Target, a DUF2917 domain-containing protein from Chitinimonas taiwanensis: MQQSYRLSKESLLTLPTRAGSCIAVESGVIWFTAAGADIVLGRGHSYQLAQDEALLIQALADTHFSLRSEARTPNLPLRLANLFGRNKLLSH

Starting design, a 70-residue minibinder: MLYEYIYRLSDGRATLERYREFPSLAAARRAARRVAQRVIRLLGLREVTMEIEDAGGRRVRLRFRRRRAQ

Predicted starting complex, target first:
């Protein structure tokens, strides 16, 4: 799922994100902190988030960026059989 | 152990403020340098100023200038 955002220069946005999501900048420059690191992204750059967190994004110029949320990955190991029963669980 | 710092980034006309946590002032200064250098490159600035304030109100002011291309 992809969402687009526009920020005026010097504006702030709090953006809840999930691990595996990707921020990509189409124009402008943003500054945010993710997993304890300062990230400064400009046009043509992207960043994949390592953990769930709410980002506080500051625009250093008029900016257009997108957030692509990672599609849920099927967890094949979750189809474990019960020790005392026989079943097959499909995680979808 | 992490300590709180206030970053103030300025290009001479506007100042942006952000709270950050680092284990030491030395770590805070290294991170500020990285941010400042990226901001200079991406915005085409000649210089930015970064002020770092600790919890006791002590302030360190750093100036970062664009490096010549090689």
């Amino acid at each position: 799922m992809q969402q687009s955002y526009r920020l005026s220069k010097e504006s702030l946005l709090t953006l809840p994100t999930r691990a595996g999501s990707c921020i990509a900048v189409e124009s402008g420059v943003i500054w945010f902190t993710a997993a304890g690191a300062d990230i400064v992204l400009g046009r043509g750059h992207s960043y994949q988030l390592a953990q769930d967190e709410a980002l506080l994004i500051q625009a250093l110029a008029d900016t257009h960026f997108s957030l692509r949320s990672e599609a849920r990955t099927p967890n094949l190991p979750l189809r474990l059989a019960n020790l005392f029963g026989r079943n097959k669980l499909l995680s979808h | 152990m992490l300590y709180e710092y206030i970053y103030r980034l300025s290009d001479g006309r506007a100042t942006l403020e952000r709270y950050r946590e680092f284990p030491s002032l030395a770590a805070a200064r290294r991170a500020a340098r990285r941010v400042a250098q990226r901001v200079i490159r991406l915005l085409g600035l000649r210089e930015v100023t970064m002020e770092i304030e600790d919890a006791g109100g002590r302030r360190v002011r750093l100036r970062f200038r664009r490096r010549r291309a090689q």

The site lies mainly on the target's strands, where Val29, Trp31 and Val40, together with the loop residue Leu60, offer a nonpolar surface. Lys9, Glu10, Asp38 and Gln58 supply charged and polar groups. The binder meets this site with two strands and a helix. Tyr7 and Leu9 of its first strand rest on target Trp31, its second strand carries Leu16, Glu17, Arg18 and Arg20, and its helix presents Val35, Arg38, Val39, Leu42 and Leu43.

All structures and outcomes here come from computation, with interfaces scored and nothing measured experimentally. Each mutant is made in the binder and compared with the running best, initially the starting design.

The Arg38Val mutant is inferior by the score, so the starting design stays. Both the old and the new helix side chain lie against target Val40, but binder Arg18 loses its packing against target Gln58. Keeping a nonpolar contact is evidently not enough; arginine's reach or charge may matter, although the contacts do not settle this.

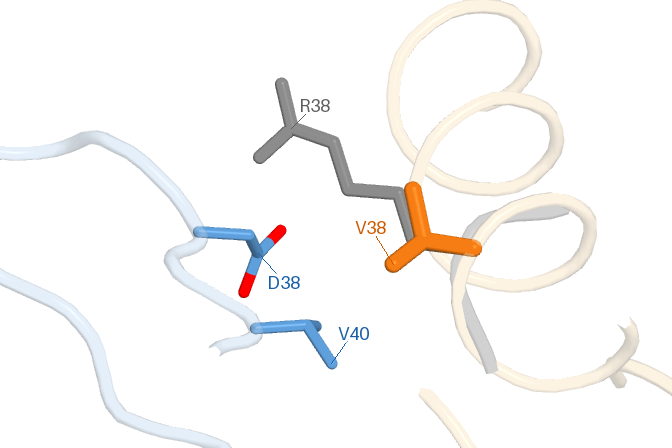
Arg38Val near target Asp38 and Val40, with the old side chain gray, the new one orange and target residues blue, as in all the close-ups. Throughout, dashed lines are the polar contacts of just the one model drawn; the text counts only contacts that most of the models share.

By the score, Phe22Tyr is far inferior. Phe22, on the binder's second strand, only grazes target Asp38, yet adding one hydroxyl group leaves the complex without a reliable predicted pose. So slight a contact does not explain the result; perhaps the hydroxyl disturbs the binder's own packing.

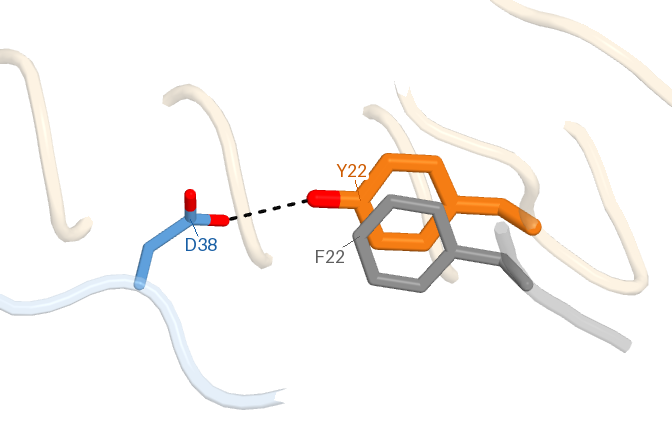
Phe22Tyr beside target Asp38.

Val39Phe is superior by the score and becomes the running best. From the helix, valine reaches only target Leu60, whereas phenylalanine also meets Val29, Trp31 and Val40. The broad ring probably fills nonpolar space that valine leaves open. Elsewhere, binder Asp11 gains contact with target Leu60, Leu16 reaches target Ala59, and Thr15 forms a backbone hydrogen bond to target Glu10.

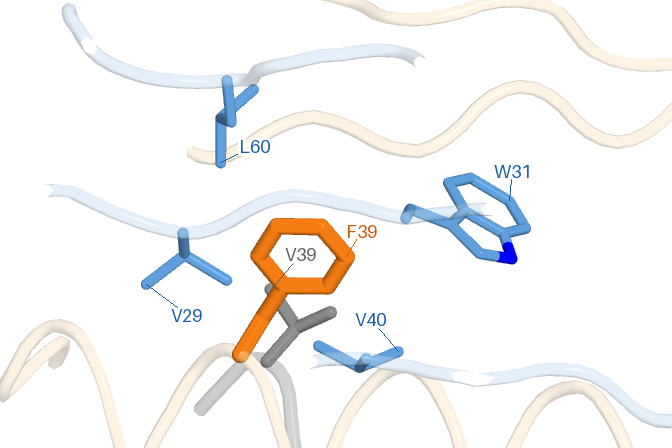
Val39Phe among target Val29, Trp31, Val40 and Leu60.

Phe39Leu gives a mutant that is far inferior by the score. In place of a ring touching four nonpolar target residues there is a smaller, branched side chain, and the binder can no longer be placed with confidence. Leucine is also hydrophobic, which suggests that size and shape matter here.

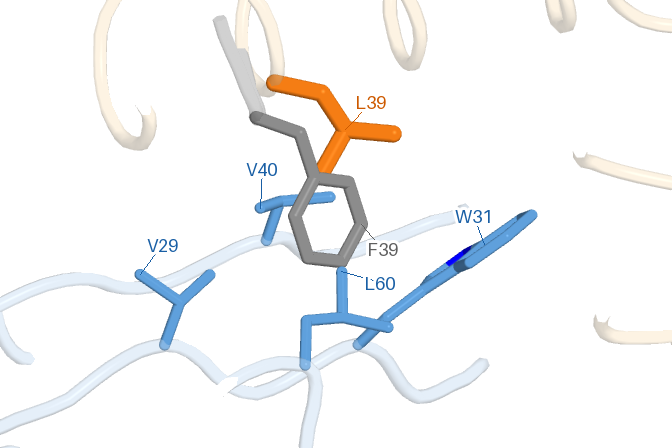
Phe39Leu with target Val29, Trp31, Val40 and Leu60.

With Arg20Met, the design is far inferior by the score. Arg20, on the second strand, lies along target Asp38, forms a salt bridge with it and donates a hydrogen bond to the backbone of target Gly36. Methionine retains much of the length but can make neither polar interaction, a likely reason that no dependable pose emerges.

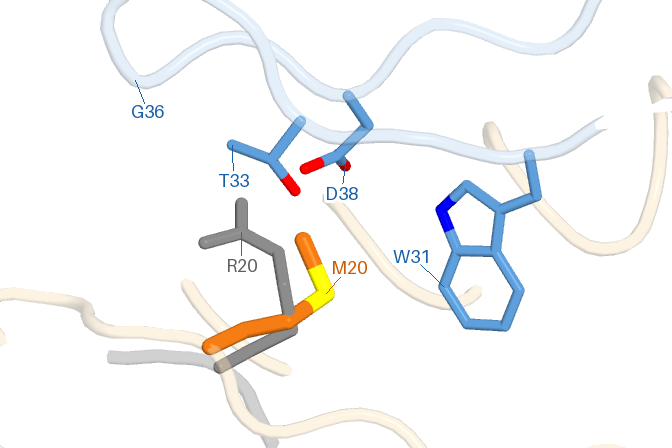
Arg20Met near target Trp31, Thr33, Gly36 and Asp38.

The Arg20Asn mutant is far inferior by the score, and its placement is uncertain. Asparagine can donate hydrogen bonds, but it is short and neutral. It presumably cannot span the distance to the target's Gly36 backbone, and it offers no positive charge to target Asp38.

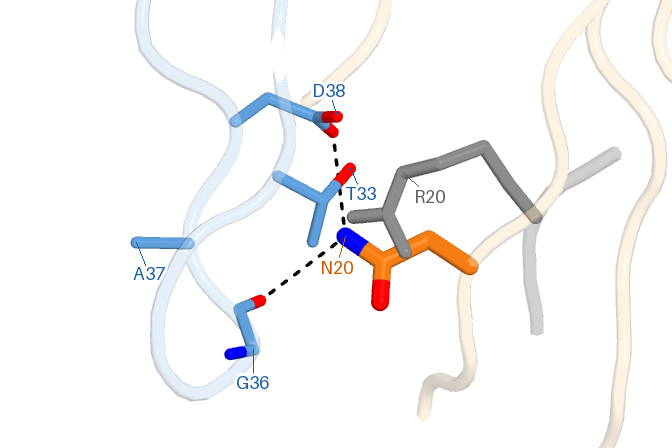
Arg20Asn near target Thr33, Gly36, Ala37 and Asp38.

Leu42Met proves far inferior by the score. Leucine at this helix position nestles against target Val29, Val40, Leu41 and Gly42. Methionine keeps only Gly42 and touches His45 instead, apparently trading the nonpolar patch for its edge. Binder Arg20 also stops packing against target Asp38, and binder Val35 against target Val40.

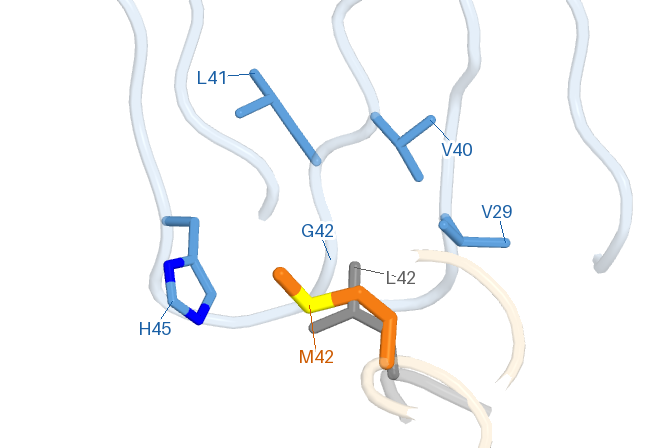
Leu42Met with target Val29, Val40, Leu41, Gly42 and His45.

The score places Leu42Val far below the running best, and the model finds no convincing pose. Valine is a carbon shorter than leucine and less suited to a helix, so it may fall short of target Val29, Val40 and Leu41. Taken with methionine, it suggests that this spot needs leucine's particular combination of length and branching.

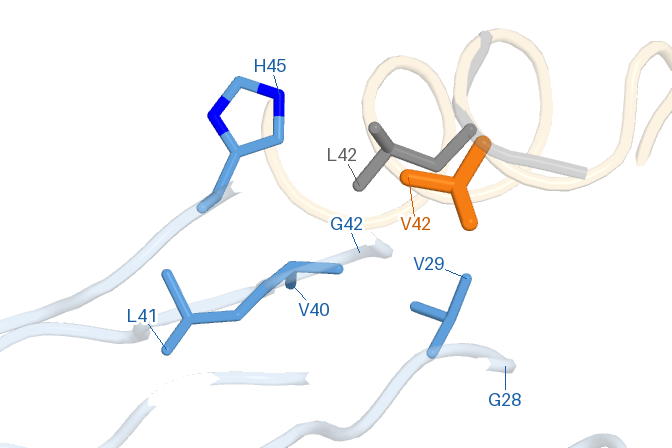
Leu42Val, laid onto the earlier design's pose, near target Val29, Val40, Leu41, Gly42 and His45.

Arg20Gln is far inferior by the score, with no trustworthy arrangement of the two chains. Glutamine is longer than asparagine and more polar than methionine, but none of the three can form a salt bridge with target Asp38. The simplest inference is that position 20 needs a positive charge on a long side chain.

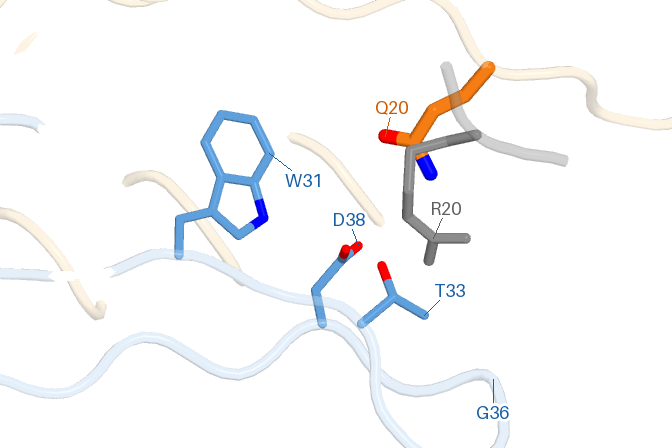
Arg20Gln near target Trp31, Thr33, Gly36 and Asp38.

For Arg18Leu, the result by the score is far inferior. In the running best, this second-strand arginine lies against target Trp31 and Phe32 and hydrogen bonds to Thr33, Gln58 and the backbone of Leu56. Leucine could supply some nonpolar contact but none of those side-chain hydrogen bonds, which may be why the predicted pose becomes unreliable.

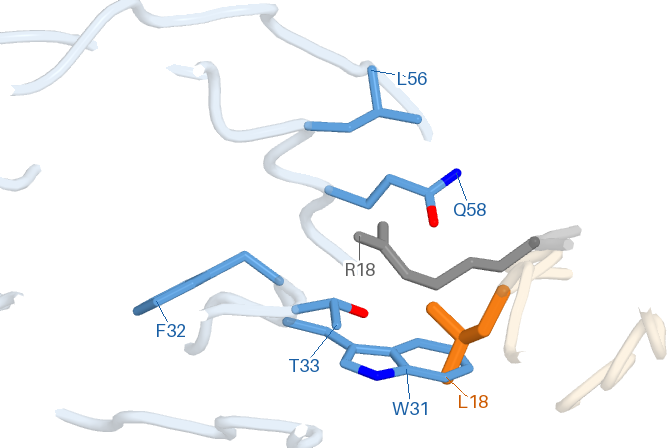
Arg18Leu, laid onto the earlier design's pose, with target Trp31, Phe32, Thr33, Leu56 and Gln58.

By the score, the Phe39Met mutant is far inferior. Of the ring's four target partners, methionine keeps only Leu60. Binder Leu9 and Asp11 lose contact with that residue, and the backbone hydrogen bond from Thr15 to target Glu10 disappears. Binder Arg20 gains a contact with target Thr33, but Arg13 comes close to the like charge of target Lys9. Valine, leucine and methionine all trail phenylalanine, consistent with a preference for a large, flat ring.

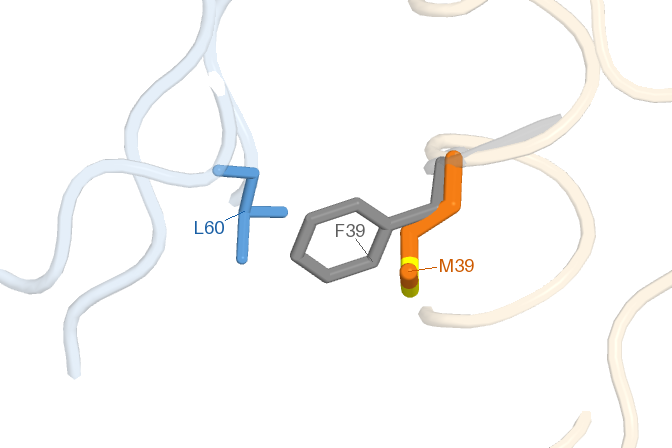
Phe39Met beside target Leu60, with the old binder laid onto the new pose.

Ala31Leu turns out far inferior by the score. The helix alanine makes only a marginal contact with target Asp38, and with leucine there the binder has no well-defined placement. The larger side chain might crowd that aspartate or the binder's own core, but the contacts give no clear answer.

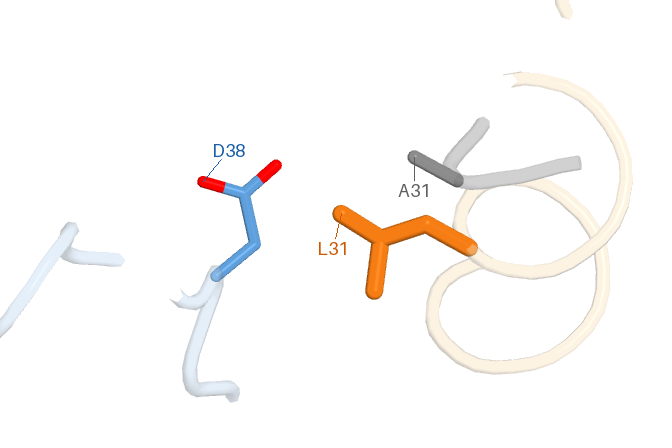
Ala31Leu beside target Asp38.

Asp11Glu is far inferior by the score. The aspartate sits in a binder loop and touches target Leu60. Glutamate keeps the charge and adds just one methylene group, yet no credible pose results. That single contact hardly accounts for the effect; the loop's shape may depend on the shorter side chain.

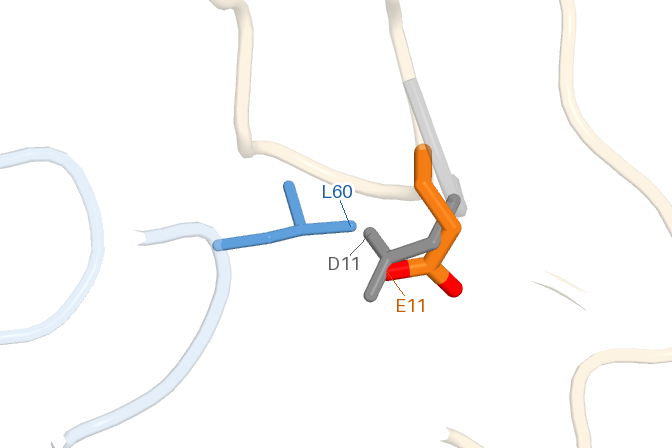
Asp11Glu beside target Leu60.

The Arg18Gln mutant scores as far inferior, and its position on the target is unresolved. Unlike leucine, glutamine can hydrogen bond, so polarity alone does not suffice. Arginine's long chain and flat, charged tip probably allow it to cover target Trp31 while reaching several hydrogen-bond acceptors, which neither shorter residue could match.

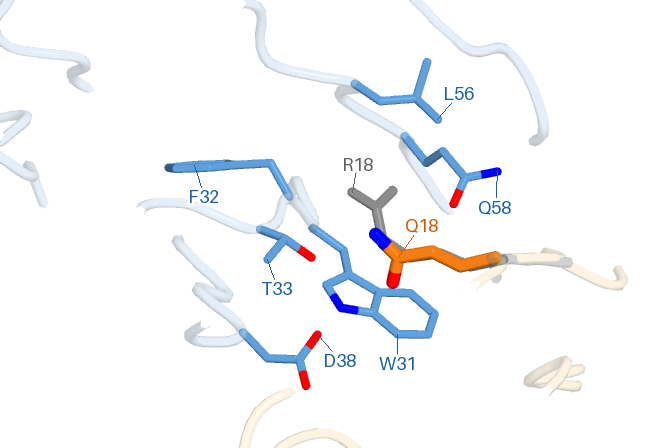
Arg18Gln, laid onto the earlier design's pose, with target Trp31, Phe32, Thr33, Asp38, Leu56 and Gln58.

Glu17Asn yields a design far inferior by the score. Glu17 forms a backbone hydrogen bond to target Gln58, whereas asparagine has no consistent contact with the target, and binder Val35 loses target Val40. Because the lost bond involves the backbone, the side chain's effect is probably indirect, perhaps through asparagine's weaker tendency to form a strand.

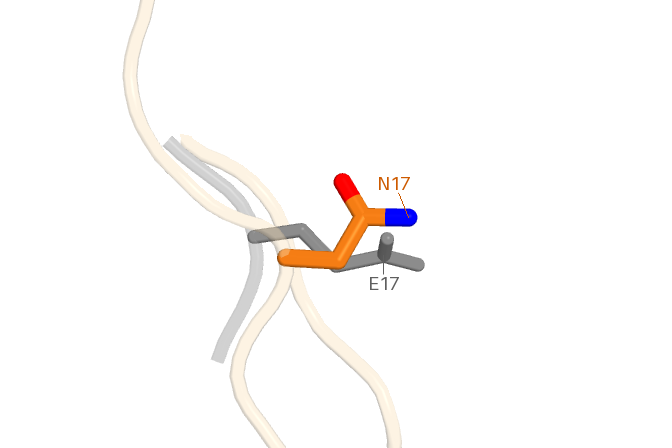
Glu17Asn, with the old binder laid onto the new pose and no target residue close enough to be drawn.

Leu16Phe is superior by the score and is kept. Leucine, on the second strand, touches target Glu10, Trp31, Gln58, Ala59 and Leu60; phenylalanine gives up Trp31 and Ala59 and adds Lys9. Binder Asp11 exchanges its contact with target Leu60 for a salt bridge to Lys9, while the backbone hydrogen bonds of Thr15 and Glu17 are lost. The ring's fit against the long lysine side chain and the new charge pair may outweigh these losses, though their contributions cannot be separated.

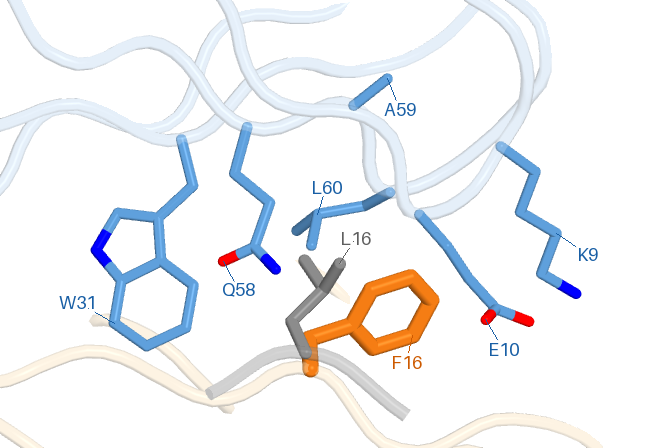
Leu16Phe with target Lys9, Glu10, Trp31, Gln58, Ala59 and Leu60.

The best design overall is Leu16Phe + Val39Phe, which is far superior to the start by the score and has a confidently predicted interface.

Its sequence is: MLYEYIYRLSDGRATFERYREFPSLAAARRAARRVAQRFIRLLGLREVTMEIEDAGGRRVRLRFRRRRAQ

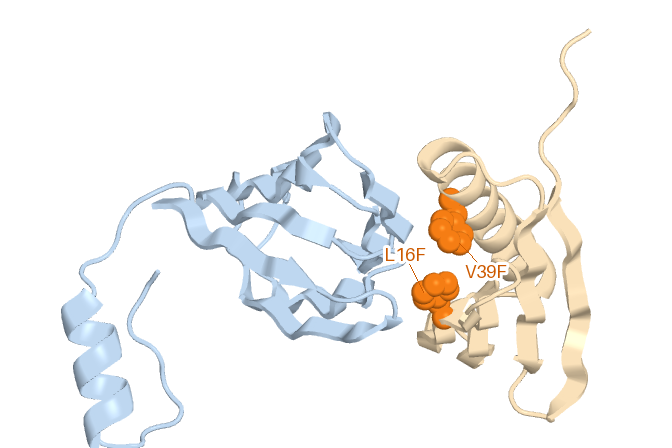
The whole final complex, with the target pale blue, the binder pale orange and the side chains that differ from the start as orange spheres.

The predictions favor a binder that covers the target's nonpolar surface with closely fitting side chains. Position 42 prefers leucine, against target Val29, Val40, Leu41 and Gly42. Position 39 prefers phenylalanine, although in the final model its ring retains only the Leu60 contact, so its wider reach in the earlier model may not be the whole explanation. Phenylalanine also suits position 16, against target Lys9, Glu10, Gln58 and Leu60. Binder Tyr7, Leu9 and Val35 cover target Trp31, and Leu43 meets Val29, but these positions were not varied.

Among polar residues, the models favor arginine at 18, lying on target Trp31 and bonding to the Leu56 backbone, and arginine at 20, pairing with target Asp38 and bonding to the Gly36 backbone. Aspartate at 11 ends up paired with target Lys9, and arginine at 38 packs against target Val40 and bonds to its backbone. The predictions argue against neutral replacements for these arginines, aliphatic residues at 39, and methionine or valine at 42. They also caution against treating lightly contacting positions as free to change, since Asp11Glu, Glu17Asn, Phe22Tyr and Ala31Leu each carry a large computed penalty.